Q: The target is a Ras-associating domain-containing protein from Neoptera, and the binder is an antibody Fv.

Target sequence: MVPIIVRVICEDVITDVPITPETTCYDVVECCRDPGDDLCNLVQIWRNYERILRSEDKPLEILQEWGPQQDEVKFVLRYTVLSKPDNLVKSEILINAK

Starting design: VH: QVQLQQSGPEVVKPGASVKMSCKASGYTFTSYYMHWVRQKPGQGLDWIGYINARDGDTDYDEKFKGKATLTSDTSTSTAYMELSSLRSEDTAVYYCARPLPDPELSGVIAYWGQGTLVTVSS VL: DIVMTQSPDSLAVSLGERVTMNCKSSQSLYLSPFKQNFLAWYQQKPGQSPKLLIYWASTRESGVPDRFSGSGSGTDFTLTISSVQAEDVAVYYCQQSLSSYTFGGGTKLEIK

Predicted complex (target, then binder):
């Protein structure tokens, strides 16, 4: 069987992550993020639609669901955008990180 | 409250160009796409295209490529559409519109401007 | 390109009647990864901008009266108004949001 790769984009860095049927989105995020970083999500982008993937989701199942269209899908590593609550961290909401 | 305030009506001659504006308020302008829709008098709705307010990326319906140009100015939270080489059949109301908040719904149009009437008269 | 066909073109009913109008797409609007149909319904009253009623074929937008409901899947969709009110006089449009965001031709609703 041909190895399955999930290409993960974070700003201008691309990481190719080999996956198995048991690999979770959590595993993919951990593979791509810097040590000590927190609050990071894997985002599925198709055309102008985005979906934040859950940690327990399995990328191989996601790719299988897309089937022939999987080449149209991007996976982006996005640090969690924290709203400005009345007390804490300042950040912006990002629709698409390049 | 989300508000989209469009520029006033235009009366122009065939062959002219017009540039209309859509001023956004009540939300973070750069977080959403802006859609544009045409409605000819007594007719239905035609999707023209959208612009990503953050990076300026556009997509157009095929019949509006070369006719419509979408831009935006993040410093003023304003989207623009320019229509070129106007003909009488371009007489219509033109709407700007913003999608629902959920990124999975960025193609579902929810908030509409009041429309800009463009009249092309010889 | 996905063609959207609405029927009937117009209809006239009495107050309180149940109304059904149809929308057909030339291609399926169901997208498995989202588990949703990319179909919306809009209402446009005379002299006004369009108003979103239904998205994902059957999800009612906030503030839309319970008498409006959407149903269908794939290529065949229906908007139903369970008991027509005077303020429901409008043209109703379906729209696919899968690609190029094509609208149907509209169904005009009138009161007898």
């Amino acid at each position: 069987m041909v190895p399955i790769i999930v290409r993960v984009i974070c700003e201008d860095v691309i990481t190719d992550v080999p996956i198995t049927p048991e690999t979770t989105c959590y595993d993919v995020v951990e593979c791509c993020r810097d040590p000590g970083d927190d609050l990071c999500n894997l985002v599925q982008i198709w055309r102008n639609y985005e979906r934040i993937l859950r940690s327990e989701d399995k990328p191989l199942e996601i790719l299988q669901e897309w089937g022939p269209q999987q080449d149209e899908v991007k996976f982006v590593l996005r640090y969690t955008v924290l709203s400005k609550p009345d007390n804490l961290v300042k950040s912006e909401i990002l629709i698409n990180a390049k | 409250q989300v508000q989209l305030q469009q520029s006033g009506p235009e009366v122009v001659k065939p062959g002219a160009s017009v540039k209309m504006s859509c001023k956004a308020s009540g939300y973070t302008f750069t977080s959403y796409y802006m859609h544009w829709v045409r409605q000819k008098p007594g007719q239905g709705l035609d999707w023209i295209g959208y612009i990503n307010a953050r990076d300026g990326d556009t997509d157009y319906d095929e019949k509006f490529k070369g006719k419509a140009t979408l831009t935006s100015d993040t410093s003023t939270s304003t989207a623009y559409m320019e229509l070129s080489s106007l003909r009488s059949e371009d007489t219509a109301v033109y709407y700007c519109a913003r999608p629902l908040p959920d990124p999975e719904l960025s193609g579902v149009i929810a908030y509409w401007g009041q429309g800009t009437l463009v009249t092309v008269s010889s | 390109d996905i063609v959207m066909t609405q029927s009937p073109d117009s209809l006239a009913v009495s107050l309180g009647e149940r109304v059904t109008m149809n929308c057909k797409s030339s291609q399926s609007l169901y997208l498995s990864p989202f588990k949703q149909n990319f179909l919306a319904w809009y209402q446009q009253k005379p002299g006004q901008s369009p108003k979103l009623l239904i998205y994902w074929a059957s999800t009612r937008e906030s503030g839309v009266p319970d008498r409006f409901s959407g149903s269908g899947s794939g290529t065949d969709f229906t908007l139903t108004i369970s008991s027509v009110q005077a303020e429901d006089v409008a043209v109703y449009y379906c729209q696919q949001s899968l690609s190029s965001y094509t609208f149907g031709g509209g169904t005009k609703l009138e009161i007898k």

How does the antibody sit?

A: Its heavy chain (HC) meets target Asn48, Glu50 and Arg51. Its light chain (LC) also reaches that stretch and covers target Trp46, Tyr49 and the helical Glu65 and Trp66. Numbering is sequential along each chain, not by an antibody scheme. All structures and binding outcomes here are predicted rather than measured.

Q: What does HC Thr30→Arg do?

A: Thr30, in CDR-H1, has no stable contact with the target. Predicted binding is about the same, so the starting design remains the baseline. The arginine reaches target Glu92, apparently to little benefit.

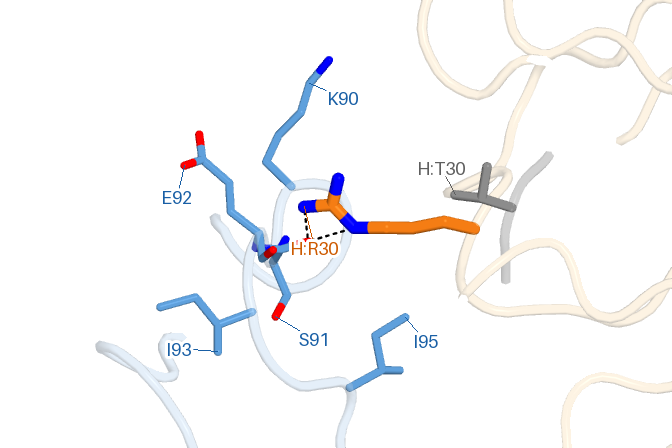
HC Thr30→Arg near target Lys90, Glu92 and Ile95, with the old side chain gray, the new one orange and target residues blue. Only one of the repeated predictions is pictured each time, with dashes for its possible hydrogen bonds; only those that persist from model to model count as bonds in the text.

Q: And its neighbour, HC Ser31→Leu?

A: Ser31 also lacks a steady partner. The mutation leaves modelled binding essentially unchanged and is not kept. Leucine rests against target Glu92 and Ile95, which suggests that simply touching this patch adds little.

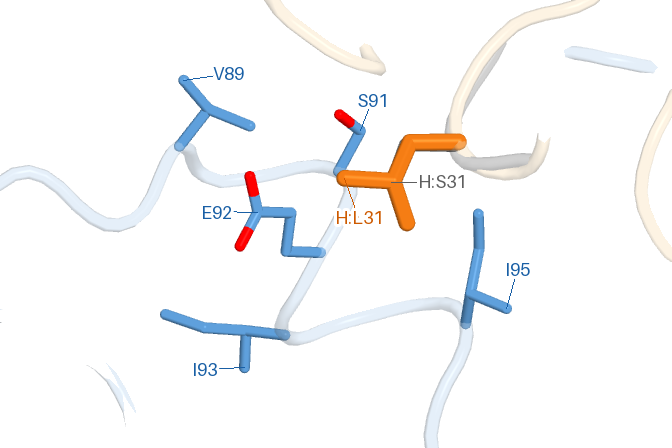
HC Ser31→Leu beside target Val89, Glu92 and Ile95.

Q: What about LC Phe34→Val?

A: This CDR-L1 ring lies against target Tyr49 and Trp66. Replacing it is predicted to weaken binding, so Phe34 stays. Valine makes no lasting contact: although hydrophobic, it is probably too short to reach those aromatic side chains.

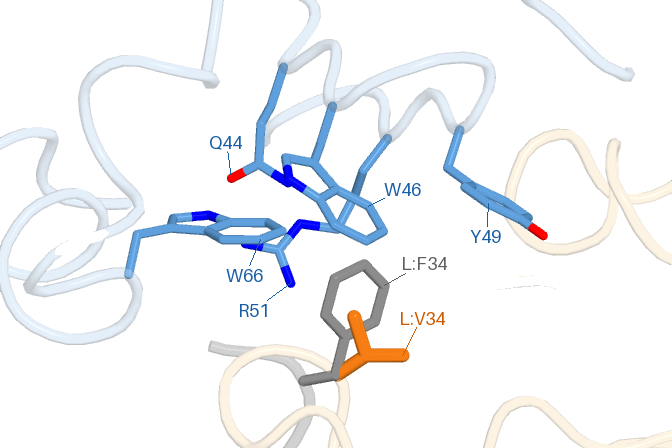
LC Phe34→Val among target Trp46, Tyr49 and Trp66.

Q: Suppose CDR-H3 takes HC Leu105→Val, Ser106→Leu and Gly107→Phe together?

A: Ser106 hydrogen-bonds with target Asn48, while Leu105 grazes target Tyr49 and Gly107 grazes both. The combination is expected to weaken binding and is dropped. No reliable pose emerges, so the new contacts are unknown. Losing the serine hydroxyl or crowding the loop could be responsible, but no single mutation can be blamed.

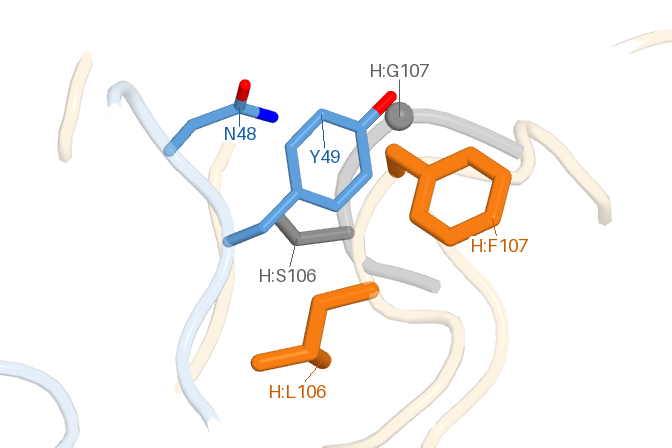
HC Ser106→Leu and Gly107→Phe, laid onto the earlier pose, by target Asn48 and Tyr49.

Q: How about HC Pro103→Asp and Glu104→Asp with LC Phe38→Leu?

A: Both CDR-H3 residues form backbone hydrogen bonds with target Glu50. Pro103 also leans on that residue, and Glu104 on target Arg51. Phe38, in CDR-L1, touches target Tyr49. Together the mutations are predicted to strengthen binding, and this design becomes the baseline.

HC Asp104 forms a salt bridge with target Arg51, HC Asp103 lies against target Arg51 and Ile52, and LC Leu38 meets target Trp46 and Tyr49. Elsewhere, HC Tyr33 and Ser106 gain hydrogen bonds to target Glu50, the serine giving up some bonding to target Asn48, and HC Arg54 reaches target Arg78. The new charge pairing plausibly helps, though the three mutations share the credit.

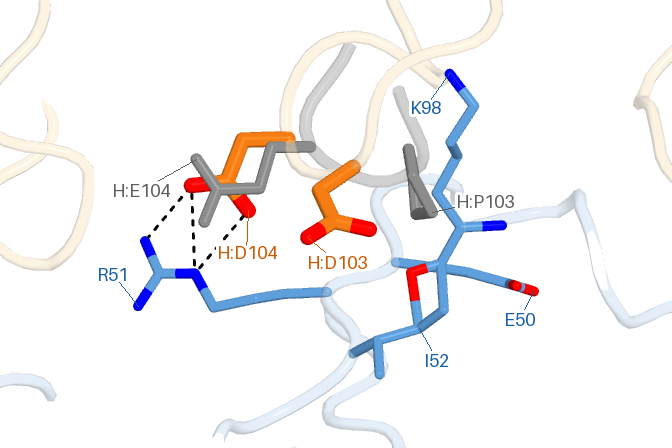
HC Pro103→Asp and Glu104→Asp by target Glu50, Arg51 and Ile52, with the old binder laid onto the new pose.

Q: What if HC Asp103→Pro and Asp104→Glu are combined with LC Leu31→Phe?

A: The aspartates hold target Arg51 as just described, and Leu31, in CDR-L1, nestles against target Trp46 and Trp66. Computed binding weakens greatly, so the baseline stands. There is no trustworthy pose to inspect. Disturbing the salt bridge or pushing a larger ring against the tryptophans might explain it, but this design cannot separate the two.

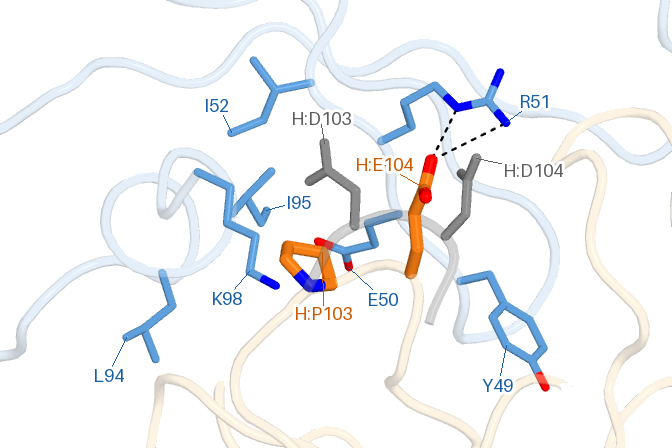
HC Asp103→Pro and Asp104→Glu near target Glu50, Arg51 and Ile52.

Q: What happens with HC His35→Tyr?

A: His35, in CDR-H1, only brushes target Asn48. Tyrosine is predicted to weaken binding sharply and is set aside. It finds no steady target contact, and the antibody adopts a different pose. Perhaps the larger ring does not fit beneath the binding loops.

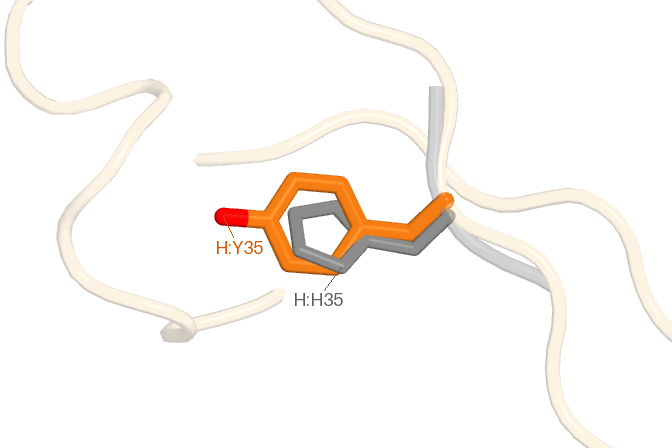
HC His35→Tyr, with the old binder laid onto the new pose and no target residue near enough to draw.

Q: And HC Tyr33→Ser?

A: In the baseline, this CDR-H1 tyrosine lies against target Asn48 and Glu50 and hydrogen-bonds to the latter. The mutation weakens predicted binding, so Tyr33 is retained. Serine loses hold of the target, and HC Ser106 loses its bonds to the backbone of target Asn48 and Glu50. Gains elsewhere, including a salt bridge from LC Lys35 to target Glu65, do not compensate. The ring likely both grips the target and steadies CDR-H3.

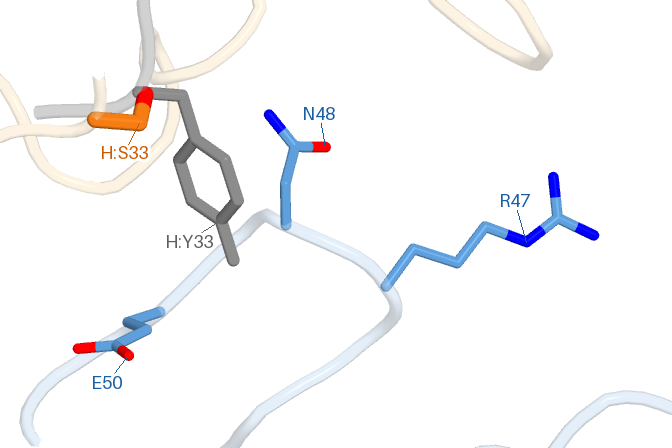
HC Tyr33→Ser beside target Arg47, Asn48 and Glu50.

Q: How does HC Gly107→Ser fare?

A: The glycine makes only glancing contact with target Asn48 and Tyr49. This mutation is expected to weaken binding greatly and is not adopted. Serine touches and hydrogen-bonds to target Tyr49, HC Asn52 bonds to target Glu50, and LC Lys35 pairs with target Glu65. However, HC Ser106 loses its bond to the target Glu50 backbone. The contacts alone do not explain so large a drop; the loop may need glycine's small size or backbone freedom.

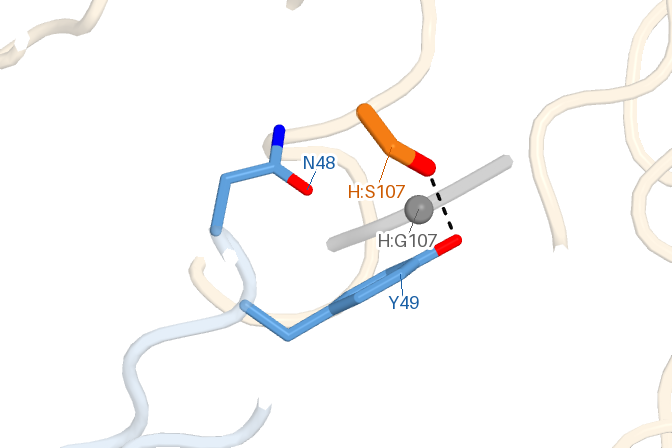
HC Gly107→Ser next to target Asn48 and Tyr49.

Q: What comes of HC Asn52→Arg?

A: Asn52, in CDR-H2, scarcely reaches target Glu50. Arginine strengthens binding in the prediction and joins the baseline. The pose shifts, yet the new side chain only skims target Ile45, Arg47 and Glu50. Attraction to the glutamate is conceivable, but no salt bridge appears, and the contacts leave the gain unexplained.

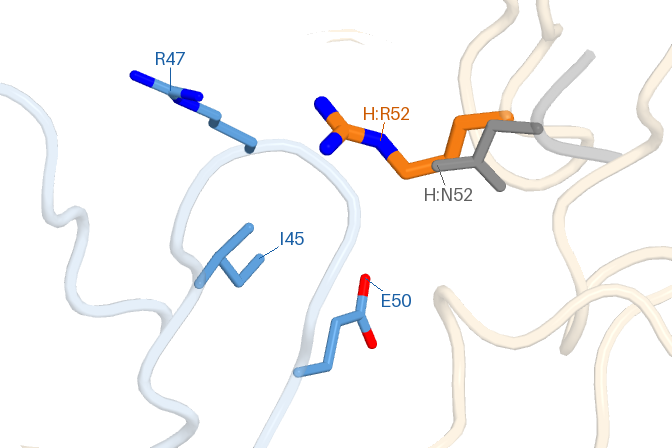
HC Asn52→Arg near target Ile45, Arg47 and Glu50.

Q: And HC Tyr50→Gly, in the same loop?

A: Tyr50 rests on target Asn48. Removing its side chain is predicted to weaken binding severely, so it stays. Glycine has no stable contact and the pose moves. HC Arg52 gains a bond to the target Arg47 backbone, but HC Tyr33 lets go of target Glu50, and HC Asp103 of target Ile52. The ring probably acts as a wall that positions the target for those other contacts.

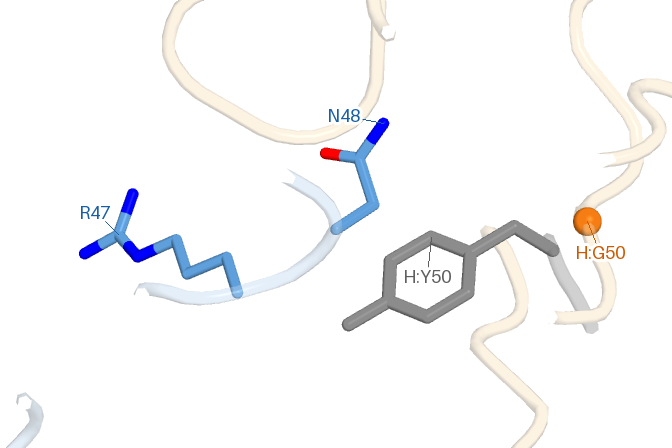
HC Tyr50→Gly beside target Arg47 and Asn48.

Q: What does HC His35→Gln do?

A: The histidine still just brushes target Asn48. Modelled binding strengthens, and Gln35 is carried into the baseline. Glutamine touches that asparagine just as lightly, but HC Gly107 gains a backbone-to-backbone hydrogen bond with it, while LC Tyr101 stops pressing against it. The benefit looks indirect: a flexible polar side chain may let CDR-H3 settle where the bulky tyrosine could not.

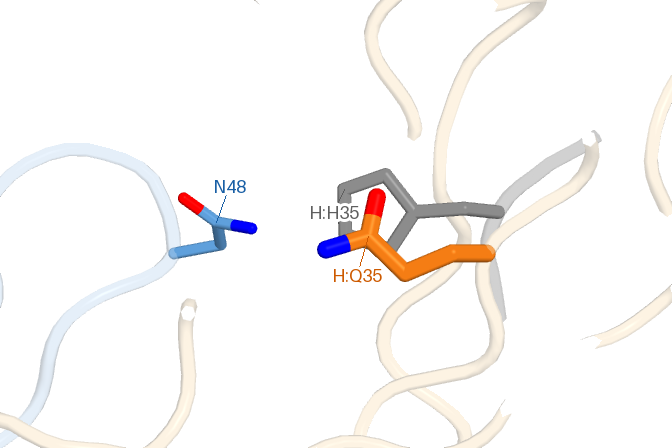
HC His35→Gln with target Asn48.

Q: What about LC Ser97→Asn?

A: Ser97, in CDR-L3, hydrogen-bonds to target Tyr49. The mutation is predicted to weaken binding by a wide margin and is left out. Asparagine bonds to that tyrosine through its own backbone instead, and the pose shifts. HC Asp103 and Asp104 lose their packing on target Ile52 and Arg51 respectively, and HC Gly107 loses its backbone bond with target Asn48. The LC gains contacts with target Trp46, Asn48 and Glu65, so the cost may lie in unseating CDR-H3 in this setting.

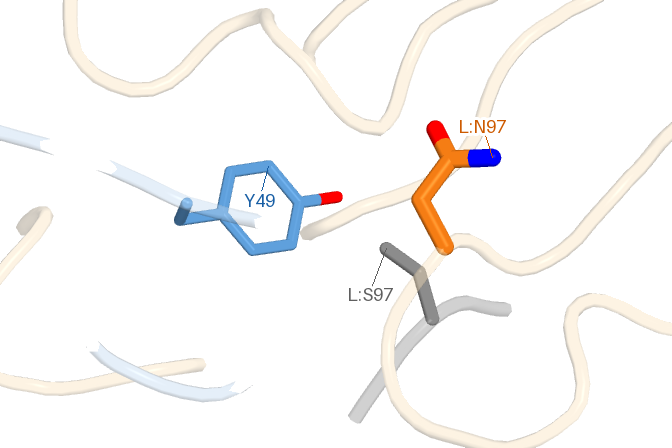
LC Ser97→Asn with target Tyr49.

Q: Suppose LC Ser97→Asn comes with LC Ser32→Lys and HC Ser106→Thr?

A: In the baseline, LC Ser97 bonds to target Tyr49, LC Ser32 grazes target Glu65, and HC Ser106 bonds to the backbone of target Asn48 and Glu50. Predicted binding holds roughly level, and the baseline is unchanged.

Threonine, which also has a hydroxyl, preserves those backbone bonds. Lysine still only grazes target Glu65, and asparagine again uses its backbone. Some contacts go, including HC Asp103 with target Ile52, but the bond between HC Gly107 and target Asn48 survives. The added mutations seem to offset the asparagine's cost, though which one does so is unclear.

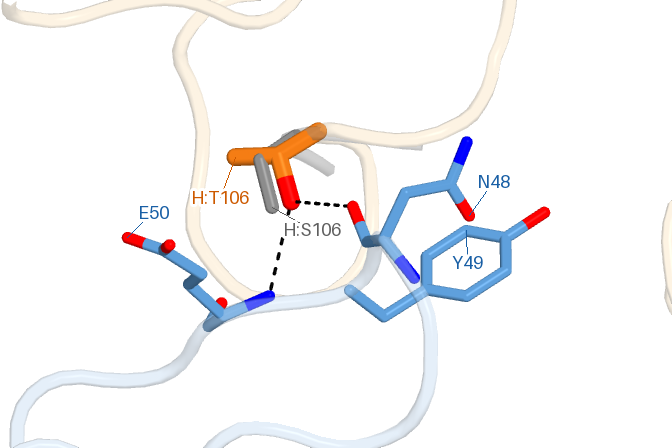
HC Ser106→Thr alongside target Asn48, Tyr49 and Glu50.

Q: What happens on reverting with HC Arg52→Asn?

A: Arg52 now sits near target Arg78, a like charge. The reversion makes little difference to expected binding, so arginine remains. Asparagine lightly touches target Glu50 again. Arginine's earlier advantage is not evident with HC Gln35 present, possibly because repulsion cancels it.

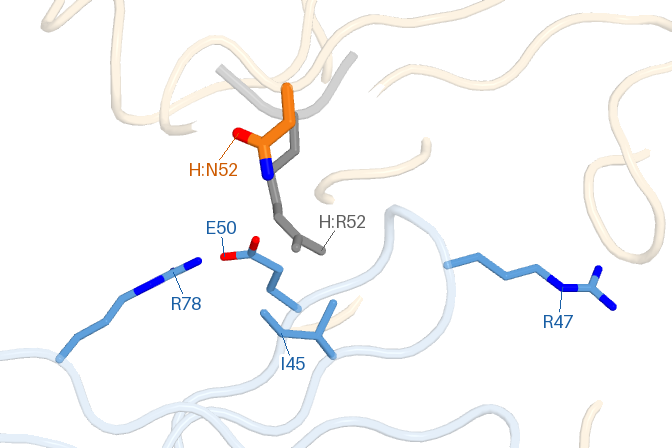
HC Arg52→Asn near target Ile45, Arg47, Glu50 and Arg78.

Q: Which design comes out best overall?

A: The one carrying HC His35→Gln, Asn52→Arg, Pro103→Asp and Glu104→Asp with LC Phe38→Leu. Together these are predicted to strengthen binding greatly over the start, and the interface is modelled with confidence.

Its sequence: VH: QVQLQQSGPEVVKPGASVKMSCKASGYTFTSYYMQWVRQKPGQGLDWIGYIRARDGDTDYDEKFKGKATLTSDTSTSTAYMELSSLRSEDTAVYYCARPLPDDDLSGVIAYWGQGTLVTVSS VL: DIVMTQSPDSLAVSLGERVTMNCKSSQSLYLSPFKQNLLAWYQQKPGQSPKLLIYWASTRESGVPDRFSGSGSGTDFTLTISSVQAEDVAVYYCQQSLSSYTFGGGTKLEIK

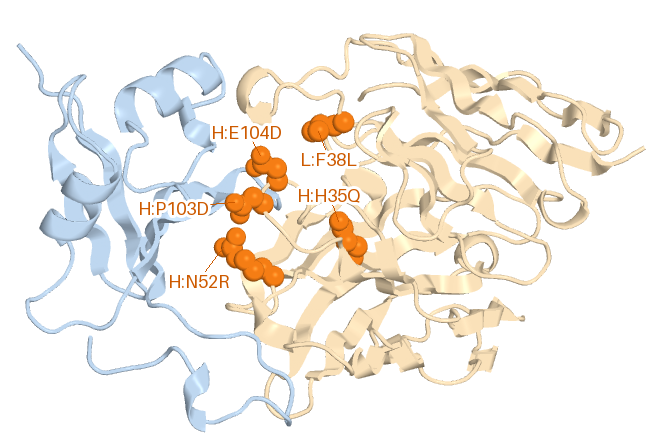
The whole final complex, with the target pale blue, the binder pale orange and side chains that differ from the start as orange spheres.

Q: So what does this target want from a binder?

A: The predictions favor a close polar fit along target Asn48 to Ile52. HC Tyr33 and Tyr50 supply rings against target Asn48, a small hydroxyl side chain at HC 106 bonds to the target backbone, and HC Gly107 bonds through its own backbone. Aspartates at HC 103 and 104 engage target Arg51, although their benefit is seen only together with LC Leu38. Glutamine is favored at HC 35, while the case for arginine at HC 52 is less certain.

Beside that, the predictions favor hydrophobic cover for target Trp46, Tyr49 and Trp66, provided by LC Leu31, Phe34 and Leu38, with LC Ser97 bonding to the tyrosine. They argue against shrinking the rings at HC 33, HC 50 or LC 34, adding bulk at HC 35 or 107, and placing asparagine alone at LC 97. Extra contacts from HC 30 or 31 bring no clear predicted gain.